# Sequence changes in a minibinder against a lipopolysaccharide core biosynthesis protein

Target, a lipopolysaccharide core biosynthesis protein from Enterobacteriaceae: MIDTDYGKYILKVFSPKVKSTERFFKSLVKGDYYENLFRQTDRVRREGFEALNDFYLLAEIKTLRYVKTYVMLIEYIEGVELVDMPEISDGVREKIKQSIFSLHQHGMVSGDPHKGNFILQGNEIRIIDLSGKRPSRQRQAKDRIDLERHYGIKNNVKDFGFYLLIYKKKIRNFLRRIKGKEKR

Starting binder, 66 residues: QRRKEEFLRAARIAFEVIKARAKGNGGGYLRLRIRDPNGGIYTFTFEKVILDPETFEEIFEKIFER

The two are predicted to dock like this:
């Protein structure tokens, strides 16, 4: 966070230490997410979606053959993080629901809509720390499921992406039960 | 206008961090993407450049103080 007499900004630095091939590929994926987040933030804010915190500068620096550092300048939003609120009113829950729905309508996903990623600024909900993952019906359905888990906001949208997530979860749980019986 | 001055101060701090991370890399690579809230996206790419303090000051002036 950069704090000035006239405003505040967040300075993020992502500088991975590549110790393995797996960590190298994870760093490449993270860089792609930052690039996508930068471009999509500009697009959705130009389309009128202003709940998302702004993204002003993205620098990509390659100081070794395969190691990249990212430096990002983003909007600091003053307000109350939902994680610090003892109780969340039904009115605030509705605003959270509508903000994520609008985000989805603008072709983005949160990827992790927990209480630390929303700021109540006056009577408005602001969204921070999007994943940068590209949208899909499955990822948008996961956002809605996570809203129910974190806030008790019922997920009434049961589309193709919702059923794909449910189906994958059932297979995973079945395989874990088989493995558990074999180990015992 | 006060917001523009605040942004320029924050951008200077970001540039000092960028400069520190890029220093001494004669075969280095730097790509800057900058969003002007009232304009478009600007992209600057520098490859195989010796990035010294004078060069970074010129870049900053061209981008933010034109």
């Amino acid at each position: 966070m950069i704090d000035t007499d006239y405003g505040k900004y967040i300075l993020k630095v992502f500088s991975p230490k590549v110790k393995s091939t797996e960590r190298f590929f994870k760093s490449l994926v993270k860089g792609d997410y930052y690039e996508n987040l930068f471009r999509q933030t500009d697009r959705v804010r130009r389309e009128g979606f202003e709940a998302l915190n702004d993204f002003y500068l993205l620098a990509e620096i390659k100081t070794l053959r395969y190691v990249k550092t990212y430096v990002m300048l983003i909007e600091y939003i003053e307000g109350v993080e939902l994680v610090d609120m003892p109780e969340i009113s039904d009115g605030v829950r509705e605003k959270i629901k509508q903000s994520i729905f609008s985000l989805h309508q603008h072709g983005m996903v949160s990827g992790d809509p927990h209480k630390g990623n929303f700021i109540l600024q006056g009577n408005e909900i602001r969204i921070i720390d999007l994943s940068g993952k590209r949208p899909s019906r499955q990822r948008q359905a996961k956002d809605r499921i996570d809203l129910e888990r974190h806030y008790g906001i019922k997920n009434n949208v049961k589309d193709f992406g919702f059923y794909l997530l449910i189906y994958k979860k059932k297979i995973r749980n079945f395989l874990r039960r088989i493995k558990g019986k074999e180990k015992r | 206008q006060r917001r523009k001055e605040e942004f320029l101060r924050a951008a200077r701090i970001a540039f000092e961090v960028i400069k520190a991370r890029a220093k001494g890399n004669g075969g280095g690579y730097l790509r800057l993407r900058i969003r002007d809230p009232n304009g478009g996206i600007y992209t600057f790419t520098f490859e195989k450049v010796i990035l010294d303090p004078e060069t970074f000051e010129e870049i900053f002036e061209k981008i933010f103080e034109r």

All structures and binding outcomes here are predictions from modeled complexes, not measurements.

In the starting complex, the binder's first strand pairs with a target strand, forming backbone hydrogen bonds with target Tyr56, Leu58, Glu60 and Lys62. The binder's first helix covers a hydrophobic surface that includes target Tyr9, Leu11, Ala59, Val71 and Leu73. Side chains from the binder's sheet also reach a target helix, where Phe38 lies among the charged Glu35, Arg39 and Asp42.

## Step 1. p.Gly39Leu

Adding p.Gly39Leu to the starting binder should make binding tighter. Binder Gly39, in the second strand, only grazes target Arg46, and the leucine has no persistent target contact. Binder Asn25 also loses its contacts with target Thr63, so the interface does not explain the gain. Replacing a flexible glycine may stabilize the binder's own strand. This variant becomes the current lead.

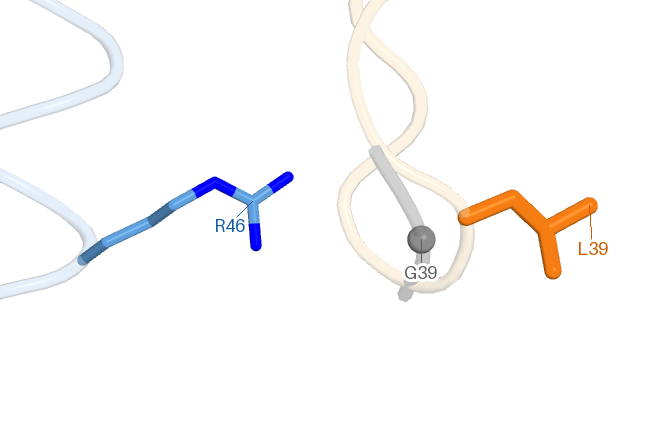
The p.Gly39Leu change near target Arg46, with the old side chain in gray, the new one in orange and target residues in blue. Throughout, dashed lines are the polar contacts of just the one model drawn; the description keeps to bonds found in a majority of the models.

## Step 2. p.Arg35Lys

When p.Arg35Lys is introduced into the current lead, predicted binding declines. At this first-strand position, lysine keeps the salt bridges to target Asp42 and Asp54 and the backbone bond to target Tyr56. It gives up arginine's packing against target Phe38 and Asp54, and binder Ile41 loses contact with target Asp42. Since the charge is conserved, the cost may come from losing the broad guanidinium surface. The change is set aside.

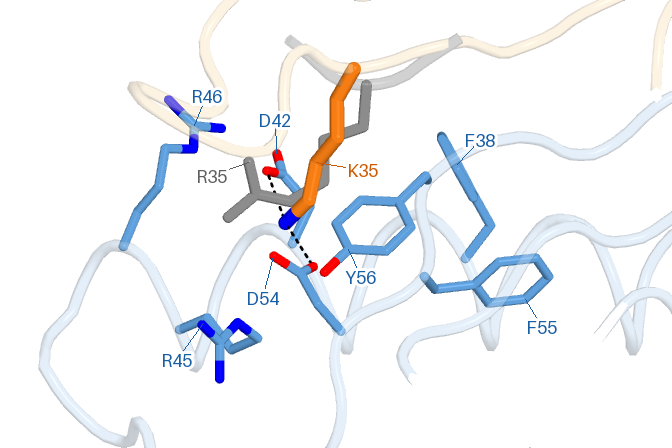
The p.Arg35Lys change among target Phe38, Asp42, Asp54 and Tyr56.

## Step 3. p.Arg3Tyr/p.Arg35Lys

The binder is changed by p.Arg3Tyr/p.Arg35Lys, and stronger binding is predicted. Binder Lys35 makes the same contacts as in step 2, where it is unfavorable alone, which points to the tyrosine as the source of the gain.

Binder Arg3, in the N-terminal loop, brushes target Tyr9, whereas Tyr3 has no lasting target contact. Nearby, binder Glu6 now hydrogen-bonds to the backbone of target Lys8 and rests against target Lys8 and Tyr9, although binder Val17 loses target Leu11. The tyrosine may act indirectly, by settling the start of the helix. Both changes are carried forward.

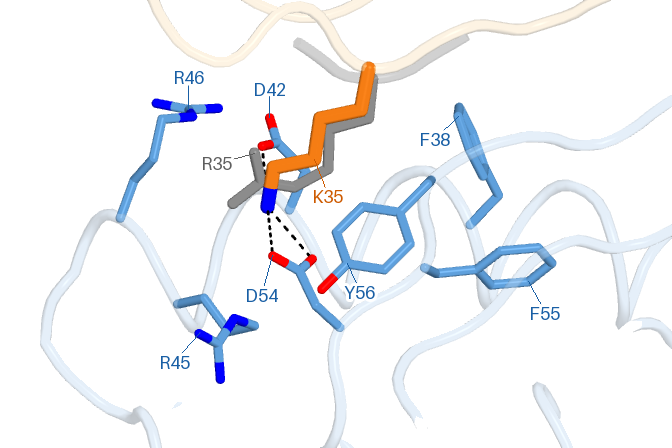
The p.Arg35Lys part of the paired change, with target Phe38, Asp42, Asp54 and Tyr56.

## Step 4. p.Ala10Gly/p.Ile18Val

In mutant p.Ala10Gly/p.Ile18Val, predicted binding is greatly diminished. In the current lead's helix, Ala10 fits against target Tyr9 and Leu73, and binder Ile18 against target Ala59 and Val71. The variant cannot be placed reliably on the target, so its contacts are unknown. Both changes remove hydrophobic surface and lower helix propensity, and either could be responsible. Neither is kept.

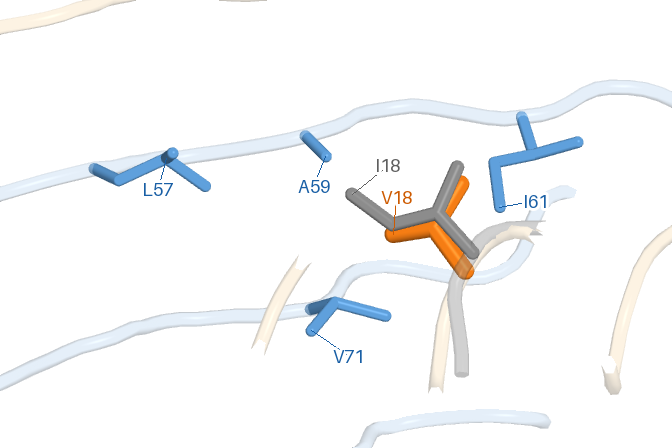
The p.Ile18Val change beside target Leu57, Ala59, Ile61 and Val71.

## Step 5. p.Arg33Ile

A change is made to the binder: p.Arg33Ile. The computed outcome is an improvement in binding. Binder Arg33, in the first strand, forms a salt bridge with target Glu35 but lies close to the like-charged target Arg39. Isoleucine preserves the packing against target Glu35, Phe38 and Leu58, along with the backbone bond to Leu58.

Binder Arg31 takes over the salt bridge, and also the proximity to target Arg39, while binder Lys35 gains contact with target Phe38. A β-branched hydrophobic residue plausibly suits both the strand and this patch, with a neighbor supplying the charge. The variant becomes the current lead.

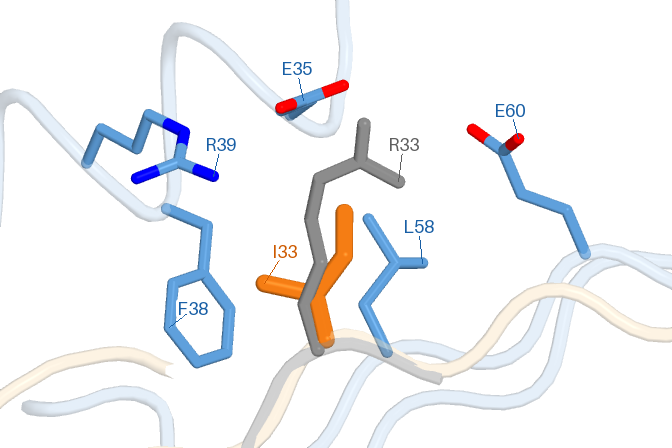
The p.Arg33Ile change with target Glu35, Phe38, Arg39 and Leu58.

## Step 6. p.Gly27Phe/p.Arg31Lys

Following p.Gly27Phe/p.Arg31Lys, the binder is expected to bind about as tightly as the current lead. Binder Gly27, in a loop, has no stable target contact, and phenylalanine only skims target Thr63 and Leu64. In the first strand, Lys31 keeps the salt bridge to target Glu35 and loses that to Glu60, but also avoids the positive target Arg39 and Lys62. Binder Arg21 gains a hydrogen bond to target Ser15, while binder Asn25 loses its bond to the target Lys62 backbone. These shifts may offset one another, and neither change is kept.

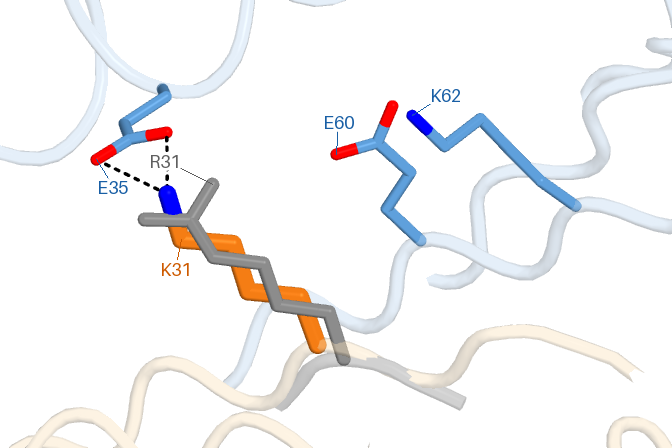
The p.Arg31Lys change with target Glu35, Glu60 and Lys62.

## Step 7. p.Phe7Trp

Adding p.Phe7Trp should make binding weaker. Binder Phe7, in the helix, nestles among target Tyr9, Tyr56 and Leu73. Tryptophan retains the tyrosines but loses Leu73, and the bond from binder Asn25 to target Lys62 disappears. The larger indole probably fits this hydrophobic patch less well, and Phe7 stays.

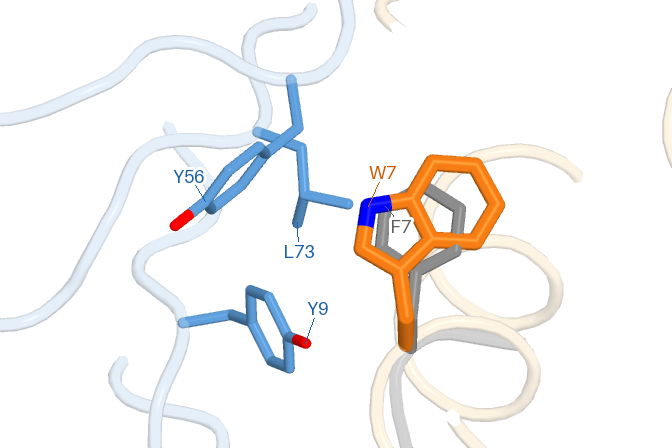
The p.Phe7Trp change against target Tyr9, Tyr56 and Leu73.

## Step 8. p.Asp52Thr

When p.Asp52Thr is introduced, modeled binding holds steady. Neither residue at this binder loop position engages the target persistently, which likely explains why removing the charge matters little. The current lead stands.

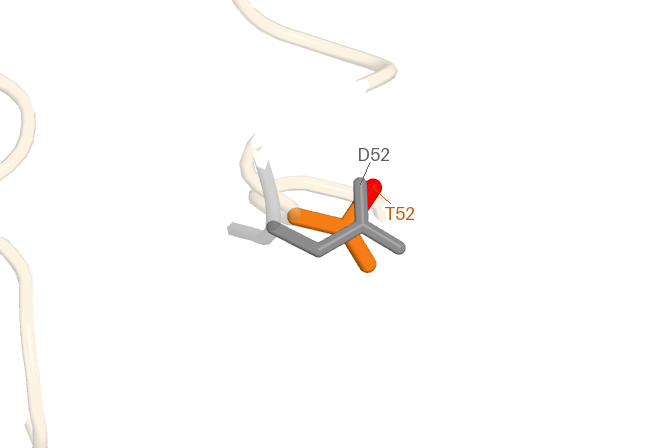
The p.Asp52Thr change, with no target residue near enough to draw.

## Step 9. p.Tyr29Glu

The binder is changed by p.Tyr29Glu, with essentially no net effect on predicted binding. Glutamate at this first-strand position keeps the backbone pairing and packing with target Lys62, but lacks tyrosine's additional hydrogen bond to it. This suggests that the backbone matters more here than the aromatic ring. The change is not kept.

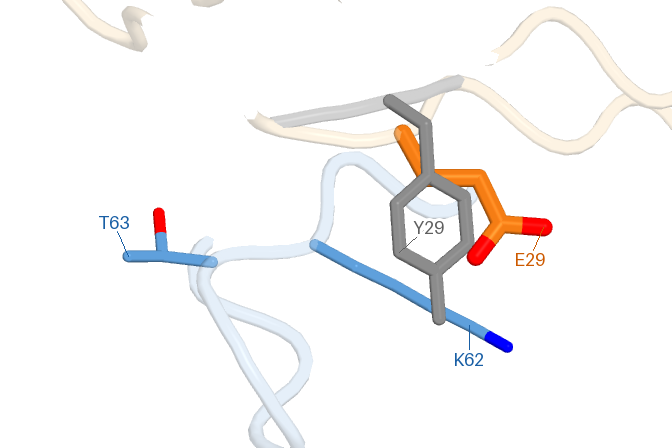
The p.Tyr29Glu change beside target Lys62 and Thr63.

## Step 10. p.Leu32Gln

Mutant p.Leu32Gln shows sharply reduced computed binding. Both side chains lie against target Ala59 from the binder's first strand, and binder Asn25 loses its bond to target Lys62. That loss is tolerated in step 6, so the contacts alone do not account for the drop. A likely cause is a polar amide placed in hydrophobic surroundings without hydrogen-bond partners. Leu32 stays.

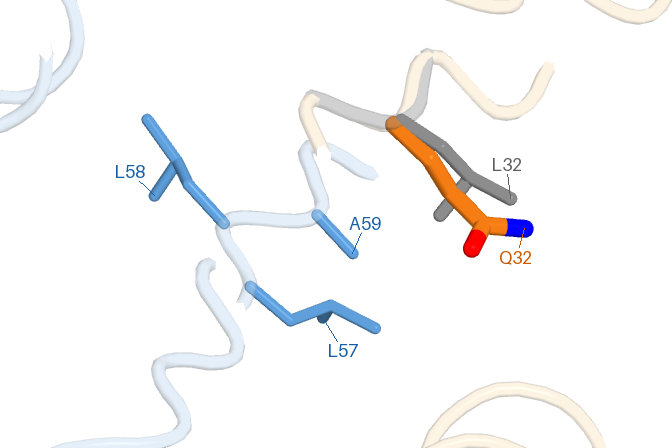
The p.Leu32Gln change with target Leu57, Leu58 and Ala59.

## Step 11. p.Gly27Phe/p.Tyr29Glu

A paired change is made: p.Gly27Phe/p.Tyr29Glu. Predicted binding is about the same. Binder Phe27 finds no steady partner, and binder Glu29 contacts target Lys62 as in step 9. Binder Arg21 gains a hydrogen bond to target Ser15, while binder Arg31 exchanges its salt bridge with target Glu60 for simple packing. Both changed positions again appear permissive, and the current lead is retained.

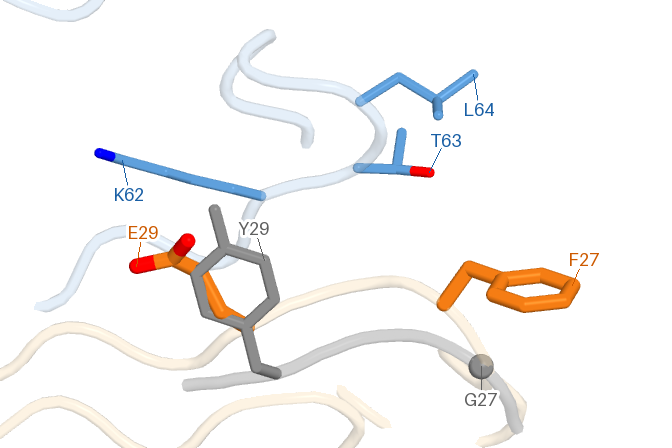
The p.Gly27Phe/p.Tyr29Glu changes near target Lys62, Thr63 and Leu64.

## Step 12. p.Ala14Asp

Following p.Ala14Asp, the binder is predicted to bind far less tightly. Binder Ala14, in the helix, makes only light contact with target Leu11 and Val71, and the variant yields no dependable binding geometry. Aspartate probably forces a charge into a tight nonpolar space, and it is also a poor helix former. Light contact therefore need not mean that a position is free to vary. The change is discarded.

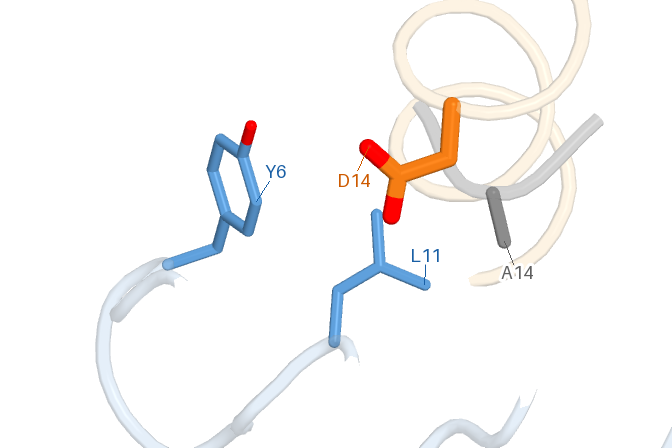
The p.Ala14Asp variant overlaid on the current lead's pose, with target Tyr6 and Leu11.

## Step 13. p.Arg31Lys

Adding p.Arg31Lys alone should make little difference to binding. Binder Lys31 keeps the salt bridge to target Glu35 and the backbone bond to target Glu60, against which it now rests without an ion pair. As in step 6, the lost attraction may be balanced by less repulsion from target Arg39 and Lys62. Arg31 stays.

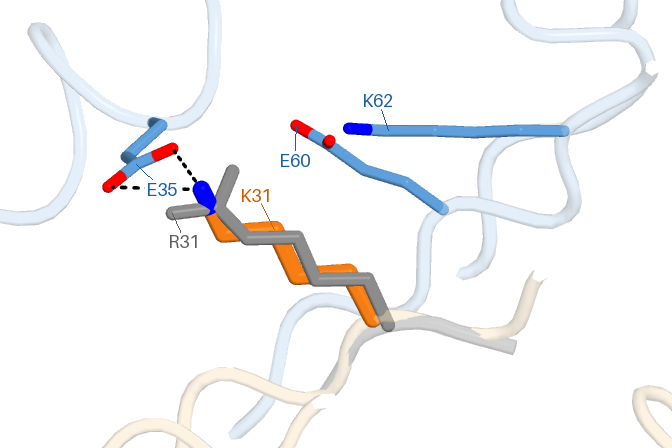
The single p.Arg31Lys change with target Glu35, Glu60 and Lys62.

## Step 14. p.Tyr29Glu/p.Leu30Val

When p.Tyr29Glu/p.Leu30Val is introduced, predicted binding falls steeply. The contacts do not show why. Binder Glu29 replaces tyrosine's extra hydrogen bond to target Lys62 with a salt bridge, and binder Val30 sits against target Ile61, where leucine only grazes target Ala59, Glu60 and Ile61.

Because p.Tyr29Glu is neutral in steps 9 and 11, the valine is implicated, alone or in combination. The longer leucine may support the packing of the first strand within the binder's own core. Neither change is kept.

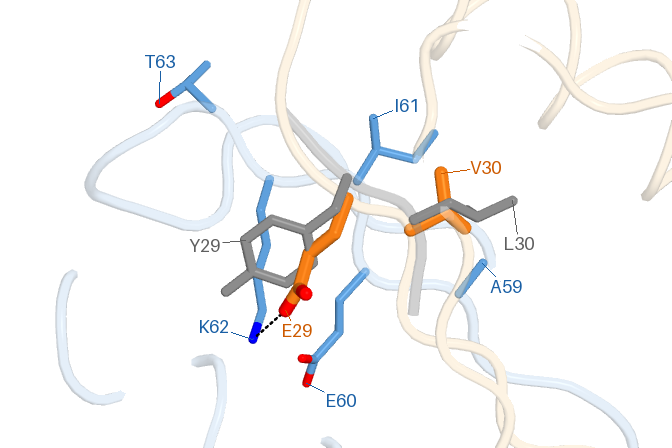
The p.Tyr29Glu/p.Leu30Val changes along target Ala59 to Thr63.

## Step 15. p.Arg21Lys

The binder is changed by p.Arg21Lys, and no appreciable effect on binding is predicted. Either residue reaches from the helix to lie against target Thr69, so a long basic side chain seems sufficient. The current lead is unchanged.

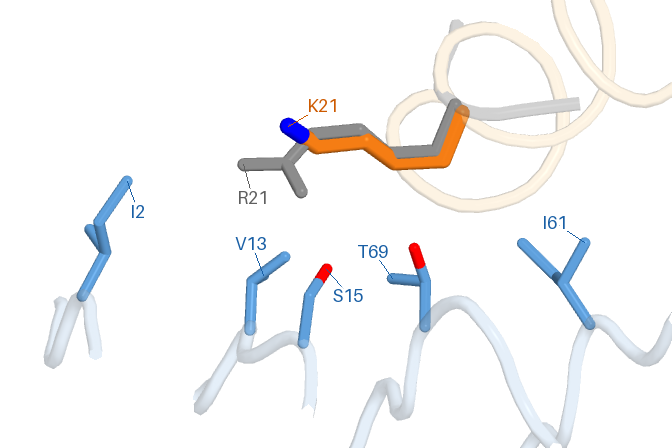
The p.Arg21Lys change near target Val13, Ser15, Ile61 and Thr69.

## Final design

The best design is that of step 5, carrying p.Arg3Tyr/p.Arg33Ile/p.Arg35Lys/p.Gly39Leu. It is predicted to bind far better than the starting binder, with a confidently modeled interface.

Final sequence: QRYKEEFLRAARIAFEVIKARAKGNGGGYLRLIIKDPNLGIYTFTFEKVILDPETFEEIFEKIFER

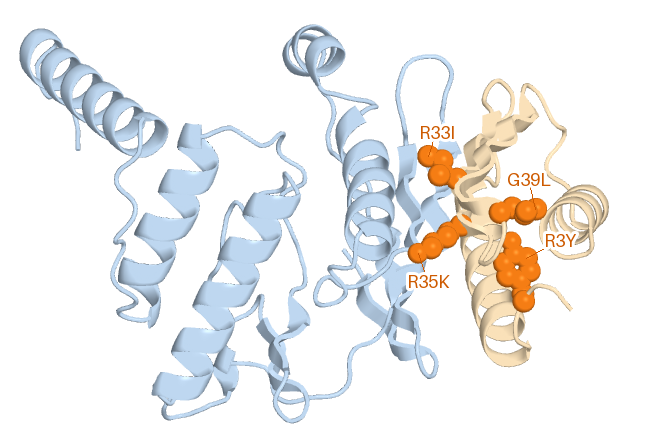
The final complex, with the target in pale blue, the binder in pale orange and side chains that differ from the start as orange spheres.

## What this target wants from a binder

The predictions favor a strand whose backbone, at binder positions 29, 31, 33 and 35, pairs with target Lys62, Glu60, Leu58 and Tyr56. Isoleucine is preferred over arginine at binder position 33, against target Phe38 and Leu58. Basic residues flank it: arginine or lysine at 31 meets target Glu35, and position 35 meets target Asp42 and Asp54. Although the final design has lysine at 35, arginine fares better in the direct comparison.

On the binder's helix, the models favor a closely fitted nonpolar face of Phe7, Ala10, Ala14 and Ile18, with Leu30 and Leu32 retained in the strand. Binder Tyr3 and Leu39 appear to help indirectly, while positions 21, 27, 29 and 52 tolerate the replacements tried.

The predictions disfavor tryptophan at binder position 7, aspartate at 14, glutamine at 32, trimming 10 and 18 together and, probably, valine at 30. The largest predicted losses all accompany shrinking these hydrophobic side chains or making them polar.